Designing a nanobody against a bacterial glutaredoxin

Our target is a bacterial glutaredoxin, from a family of small thiol redox proteins, and our binder is a nanobody.

Target sequence: MLFMKGTPDMPRCGFSAQTVACLRDAGAEFGAMDILPDPRIRQTLSAHSGWPTIPQLFIDGQLVGGCDIVTELHESGQLRELVKAAA

Starting nanobody: QVQLVESGGGSVQAGGSLRLSCAASGYISSIEAIAWFRQAPGKGDERVAVIDSRDGFANYADSVKGRFTISQDNAKNTVYLQMNSLKPEDTALYYCASEKQGPYGGVKRNWGQGTQVTVSS

Computed backbone of the complex, before any changes:
Amino acid sequence: MLFMKGTPDMPRCGFSAQTVACLRDAGAEFGAMDILPDPRIRQTLSAHSGWPTIPQLFIDGQLVGGCDIVTELHESGQLRELVKAAA
Amino acid sequence: QVQLVESGGGSVQAGGSLRLSCAASGYISSIEAIAWFRQAPGKGDERVAVIDSRDGFANYADSVKGRFTISQDNAKNTVYLQMNSLKPEDTALYYCASEKQGPYGGVKRNWGQGTQVTVSS
Repeated sequence: MLFMKGTPDMPRCGFSAQTVACLRDAGAEFGAMDILPDPRIRQTLSAHSGWPTIPQLFIDGQLVGGCDIVTELHESGQLRELVKAAA
Repeated sequence: QVQLVESGGGSVQAGGSLRLSCAASGYISSIEAIAWFRQAPGKGDERVAVIDSRDGFANYADSVKGRFTISQDNAKNTVYLQMNSLKPEDTALYYCASEKQGPYGGVKRNWGQGTQVTVSS
């Protein structure tokens, strides 16, 4: 599950866009939640995860990271393994 | 490396206000968030507020919600904690930390040295 600014087909920030690109390149099928229409989504997410920035990627209910973490995992080949294992 | 210097602490009567400052220098491009922590005598650390350095989104601990406001001035690389309606239980060493996300909920922090806030009844 990816919490992001905008949607996968219309990202509203560069960090969200880069994260979507990495997930698609890794062959992931993922659900997405746009946090912009309802500010309570980000408020609740930040309180739950303990982290304030967007995007946030969750795999099996566990926070993996945001744009920089997902990009790093993708460049090392680890993101492909993570999304394959979760499928 | 990130260096953080806090200022603005002091003594105030209950019901009063103080504004703390956290000035960042050094490798500030690595900062994703700035948080304020406090340590009261005989207690563990409490993260009272955090601000997203990129877009200014802020979140607060329940103990300070509605009374404290975190804000930033990007031109000065400075984060503020406005503390209103202070109570004696807010007495603590207040310190800021820069935060960068690590994988799986990890957080890399650089800590300031702290500024004392004392609220007398």

Numbering runs sequentially along each chain, without an antibody scheme. The site centers on a target loop carrying W51, P52 and T53. Around it lie K5, a strand from Q62 to G65, and helical residues including F15, R42, D68 and I69.

Nothing here is measured in the lab: the structures are computed, and each outcome reflects a computed score for the interface. We compare each variant with the working design, the best so far. Mutated residues are always the nanobody's, and the partners they touch are the target's.

1. We begin with E32→M + R54→S. In CDR1, E32 rests on W51, near the like charge of D68; in CDR2, R54 lies against F15 and forms a salt bridge with D68. The variant is inferior by the score, so we keep the starting design. It yields no reliable complex. Losing the arginine's contacts may matter, but we cannot separate the two mutations.

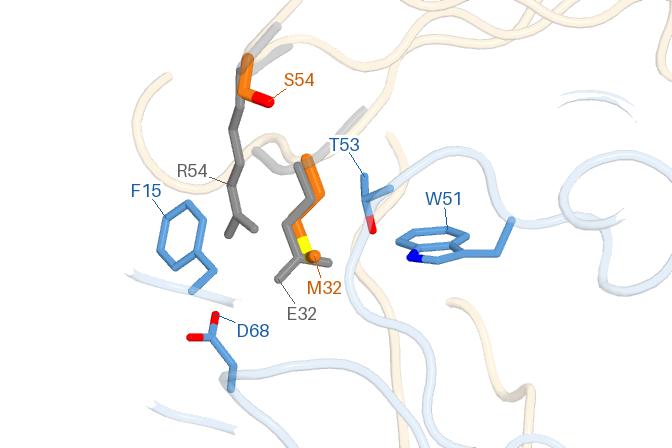
E32→M + R54→S near target F15, W51, T53 and D68, with old side chains gray, new ones orange and target residues blue. In every panel, a dashed line is a polar contact in that particular model; the text goes by what most predictions agree on, which may be fewer bonds.

2. Next is Q101→L in CDR3, where glutamine touches W51 and G65 and hydrogen-bonds to the G66 backbone. This is predicted to improve binding and becomes the working design. Leucine gives up the hydrogen bond, keeps W51 and G65, and reaches L63. This greasy patch apparently values nonpolar packing over that bond.

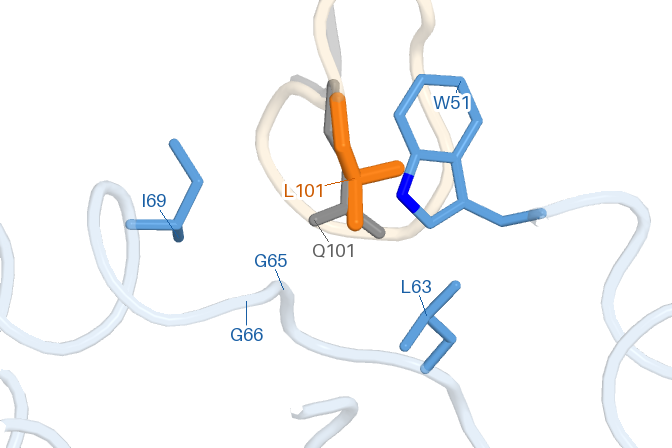
Q101→L with target W51, L63, G65, G66 and I69.

3. Next door, G102→L replaces a glycine that only grazes V64, G65 and I69. The variant is superior by the score, and we carry it forward. Leucine merely brushes V64 and I69, so the contacts do not explain the gain. It may restrict a flexible loop.

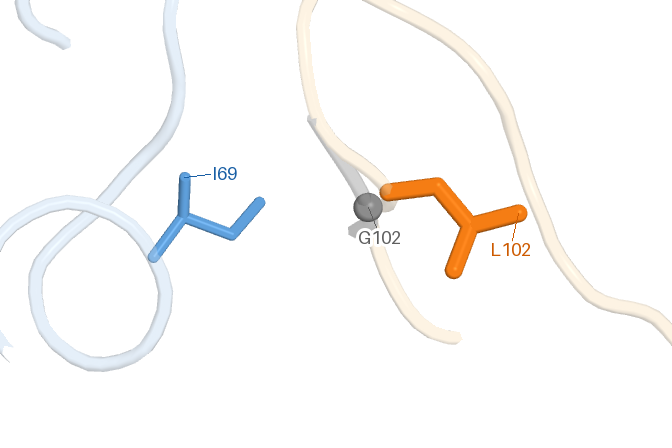
G102→L beside target I69.

4. Now take E32→Q + Y104→W. E32 still sits on W51 near D68, while Y104 in CDR3 touches V64 and shares a backbone hydrogen bond with it. Together they are predicted to boost binding, and both stay. Q32 keeps W51 and hydrogen-bonds to D68, while W104 retains the V64 contacts and adds Q62 and L82. Relief of charge repulsion and broader packing are both plausible contributors.

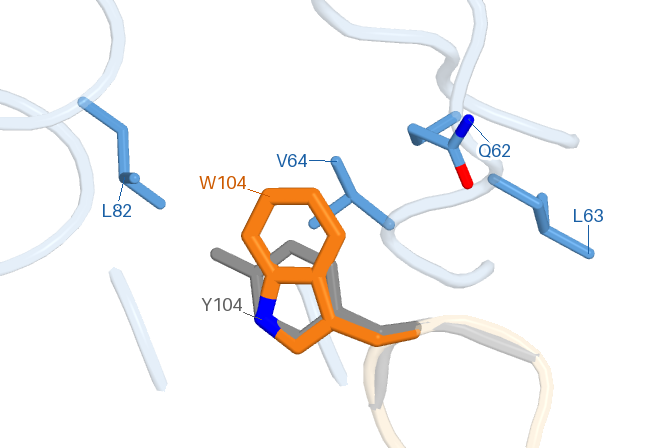
Y104→W with target Q62, L63, V64 and L82.

5. L101→I swaps the leucine lying against W51, L63 and G65 for its isomer. The variant is far inferior by the score, and leucine stays. Isoleucine touches the same residues, so the partners alone offer no explanation. Branching closer to the backbone may fit this spot poorly.

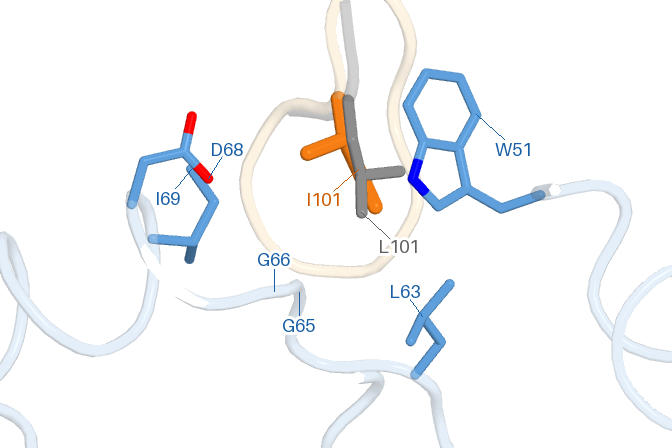
L101→I with target W51, L63, G65, G66, D68 and I69.

6. Consider D52→V + F57→P + P103→F. In CDR2, D52 pairs with R42 and touches T53, and F57 covers R42, Q43, S46 and P52; in CDR3, P103 meets I69. The combination is predicted to impair binding severely and is dropped. No dependable pose emerges. Removing a charge and an aromatic face, or moving prolines between loops, could each be responsible.

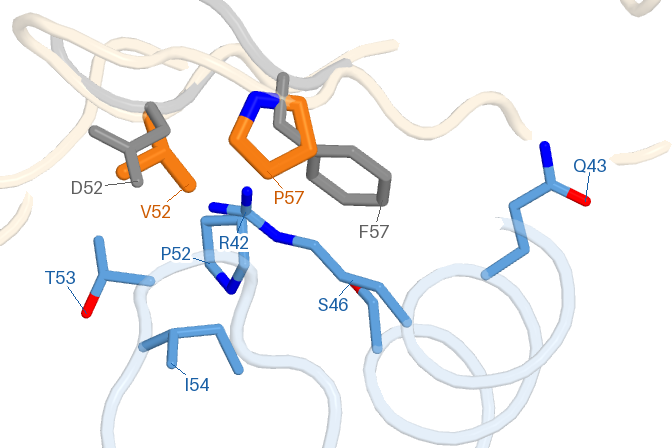
F57→P and D52→V, overlaid on the earlier design's pose, near target R42, Q43, S46, P52 and T53.

7. We turn to R54→Y + F57→W + V107→I. By now R54 touches only F15; F57 covers R42, Q43, S46 and P52, and V107 in CDR3 contacts W51. This variant is superior by the score and becomes the working design. Each replacement keeps its predecessor's partners, although the nanobody's N59 loses a hydrogen bond to S46. Larger nonpolar surfaces may fill the site better, but no single mutation can take the credit.

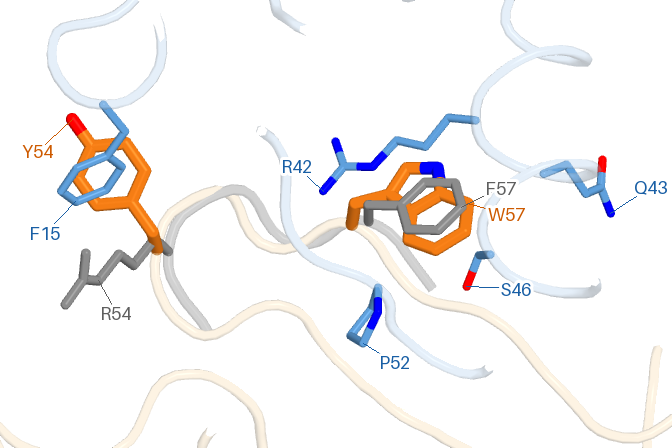
F57→W and R54→Y with target F15, R42, Q43, S46 and P52.

8. G105→M adds a side chain where CDR3 makes a backbone hydrogen bond with L63. Binding is predicted to diminish sharply, so we keep glycine. Methionine preserves the bond and even packs against S49 and L63, so new contacts do not guarantee a gain. The loop may need glycine's small size or backbone freedom.

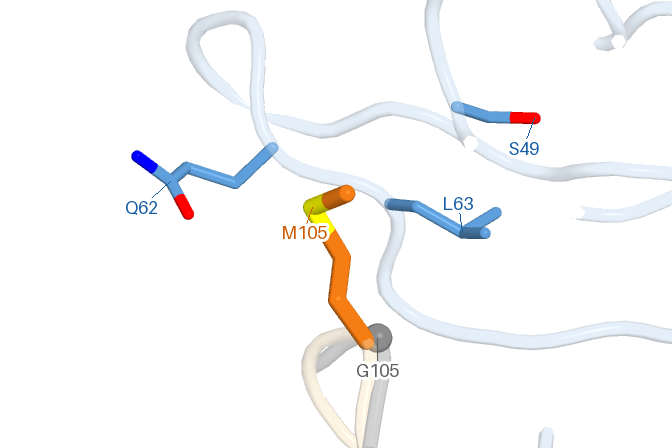
G105→M with target S49, Q62 and L63.

9. With D55→G, we change a CDR2 aspartate that forms salt bridges with K5 and R42. The result is far inferior by the score and is set aside. Glycine makes no lasting contact with the target, which probably leaves that positive patch short of a well-placed partner.

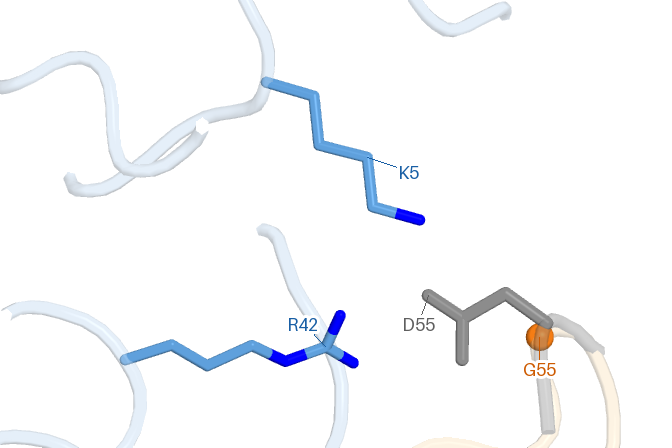
D55→G with target K5 and R42.

10. E99→R reverses the charge of a CDR3 residue that leans on W51. It is predicted to impair binding greatly, and glutamate remains. The complex has no trustworthy pose. E99 has no salt bridge with the target to lose, so the cause is unclear; arginine may crowd W51 or disturb the loop.

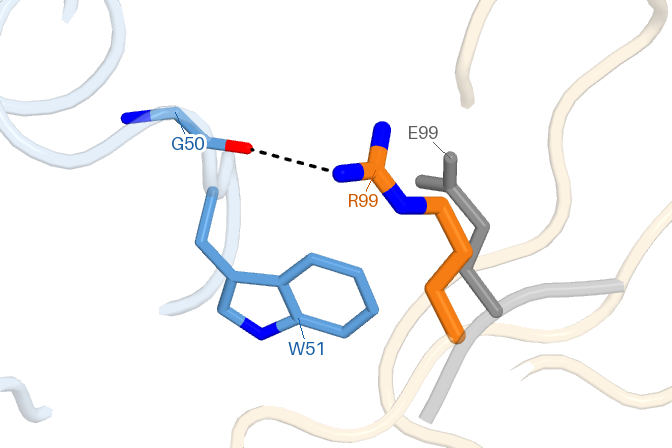
E99→R near target G50 and W51.

11. We revisit the leucine touching W51, L63 and G65 with L101→A. The variant is inferior by the score and is not kept. Alanine reaches only W51. The nanobody's K100 gains a salt bridge with D68, but its G105 loses the backbone bond to L63. Leucine's reach probably helps seat CDR3 along the target strand.

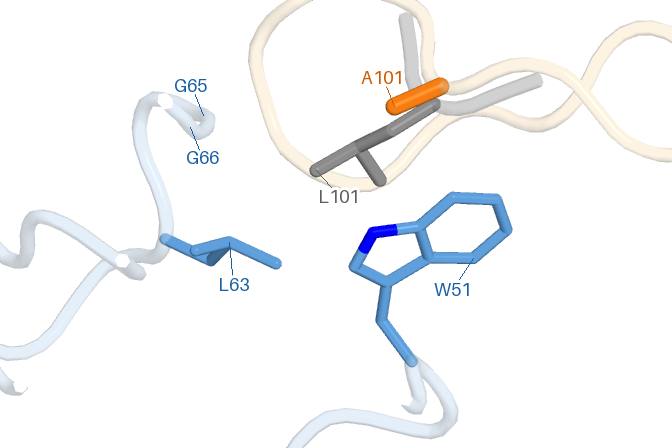
L101→A with target W51, L63, G65 and G66.

12. I107→Y alters another residue resting on W51. This is predicted to diminish binding substantially, so isoleucine stays. Tyrosine still touches W51 and adds a hydrogen bond to the target's G50 backbone. Those contacts do not account for the loss, though the ring may be too bulky for a spot that accepts valine and isoleucine.

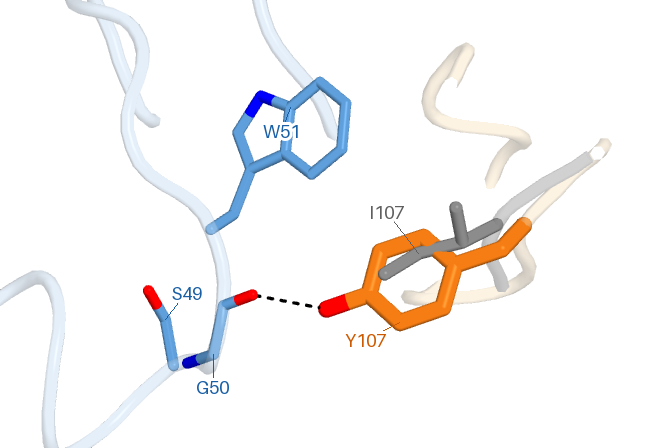
I107→Y with target S49, G50 and W51.

13. In V50→G + P103→I, the CDR2 valine contacts P52 and the proline contacts I69. The pair is predicted to impair binding, and neither is retained. I103 reaches I69 and L73, but the new glycine holds no steady contact, and the nanobody's framework R47 loses its hydrogen bond to the target's G50 backbone. Those losses, or the removal of proline's rigidity, may outweigh the added packing.

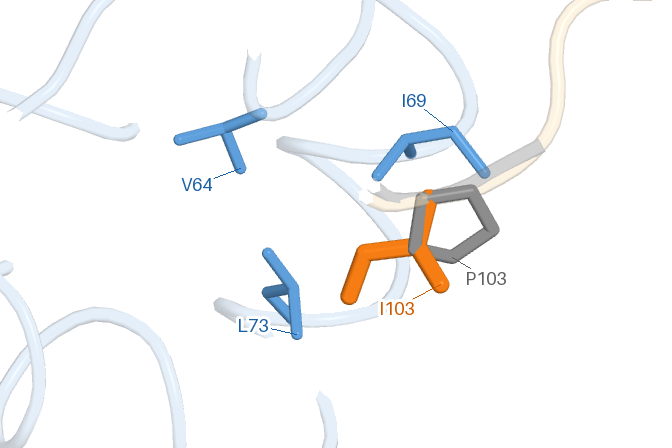
P103→I with target V64, I69 and L73.

14. G105→R returns to the glycine whose backbone bonds to L63. By the score this is inferior, and glycine stays. Arginine loses the bond and finds no stable partner. Taken with methionine, it suggests that long side chains interfere with the loop's fit here.

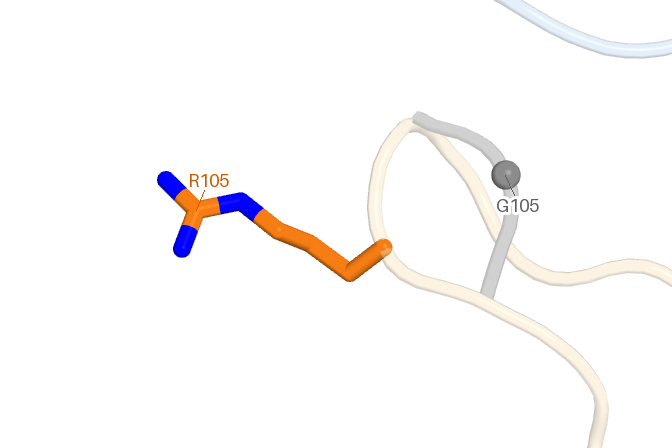
G105→R, with the old binder overlaid on the new pose and no target residue near enough to draw.

15. Now comes D55→E + L102→Q. D55 pairs with K5 and R42, while L102 skims V64 and I69. The variant is far inferior by the score and is discarded. Both replacements keep those partners, and the nanobody's A33, D52 and Y54 gain contacts with W51, P52 and T53, respectively. The longer acid may shift CDR2, or glutamine may suit its nonpolar neighbors poorly; the contacts do not settle it.

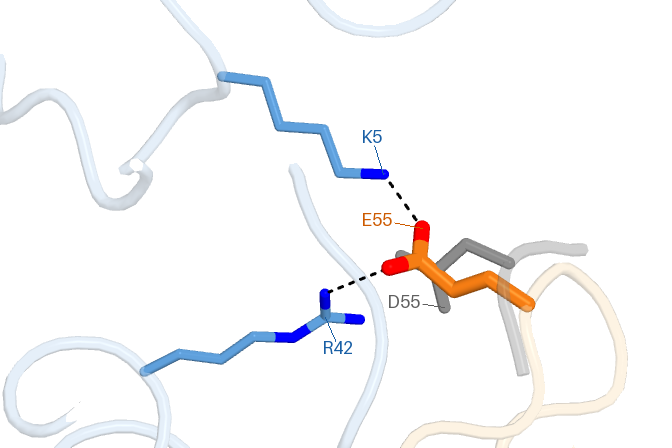
D55→E with target K5 and R42.

16. D52→E + W57→M + I107→Q spans CDR2 and CDR3. D52 engages R42 and T53, W57 covers R42, Q43, S46 and P52, and I107 touches W51. Binding is predicted to diminish steeply, and we keep the working design. No convincing pose results. A longer acid, a missing ring and a polar group beside W51 are all suspects.

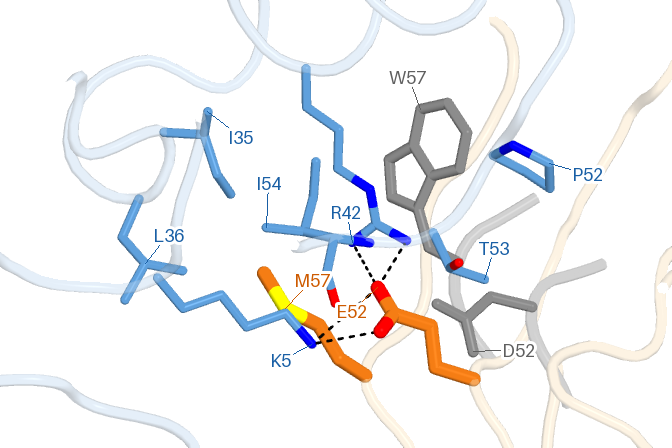
D52→E and W57→M near target K5, R42, P52, T53 and I54.

17. K100→A + L101→F changes adjacent CDR3 residues. K100 makes only glancing contact with W51 and D68, whereas L101 sits against W51, L63 and G65. This pair is predicted to impair binding heavily and is rejected. The pose is too uncertain to read. Phenylalanine may overfill leucine's space, though losing the lysine could also matter.

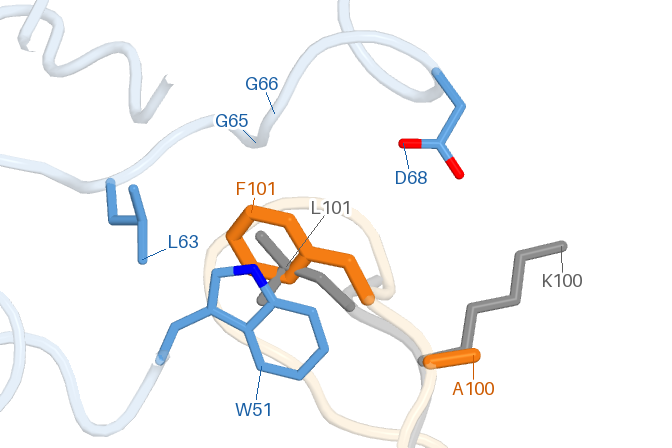
L101→F and K100→A near target W51, L63, G65, G66 and D68.

18. W104→I replaces the ring that spans Q62, V64 and L82, at a position whose backbone bonds to V64. The variant is inferior by the score, so tryptophan stays. Isoleucine keeps the backbone bond but loses the packing, suggesting that this surface rewards a broad side chain.

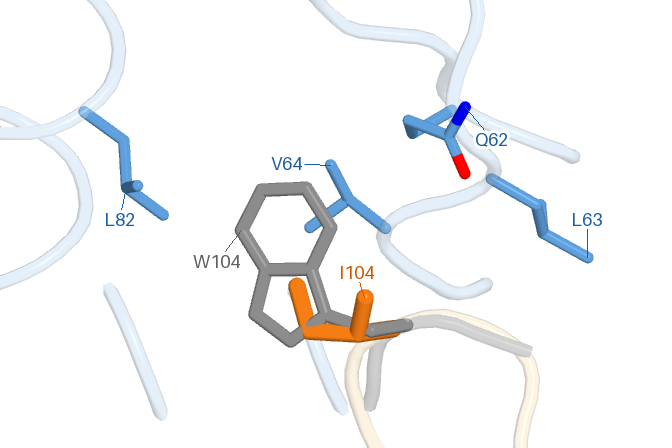
W104→I with target Q62, L63, V64 and L82.

The best design overall is variant 7, carrying E32→Q + R54→Y + F57→W + Q101→L + G102→L + Y104→W + V107→I. It is far superior to the start by the score, and its interface is predicted with confidence.

Final nanobody: QVQLVESGGGSVQAGGSLRLSCAASGYISSIQAIAWFRQAPGKGDERVAVIDSYDGWANYADSVKGRFTISQDNAKNTVYLQMNSLKPEDTALYYCASEKLLPWGGIKRNWGQGTQVTVSS

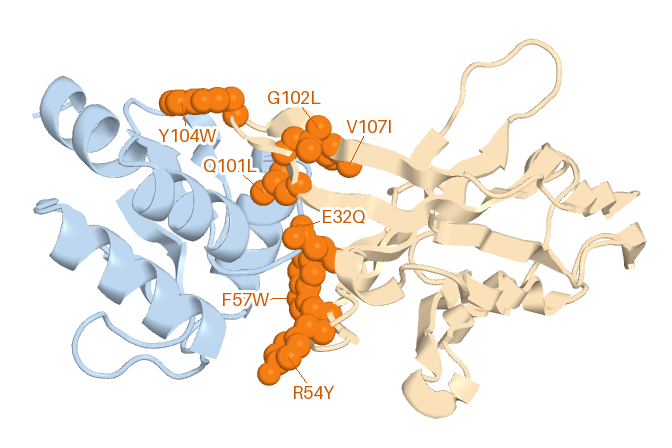
The final complex, with the target pale blue, the nanobody pale orange and side chains that differ from the start as orange spheres.

So what does this target want? The predictions favor a close fit around its W51, supplied by the nanobody's Q32, E99, L101 and I107, with leucine specifically at 101. Along the target strand, they favor backbone hydrogen bonds from nanobody positions 104 and 105, with tryptophan at 104 and glycine at 105. Leucine at 102 helps for less obvious reasons.

In CDR2, they favor keeping aspartates at 52 and 55, facing the target's basic patch of K5 and R42. The best design also sets aromatic rings at 54 and 57 against the target's F15 and P52, offers neutral Q32 to D68, and retains V50 and P103, although these choices are tested only in combination.

The predictions argue against removing the acid at 55, arginine at 99, alanine or isoleucine at 101, long side chains at 105 and tyrosine at 107. On this surface, an extra contact seems worthwhile only if the side chain making it also fits.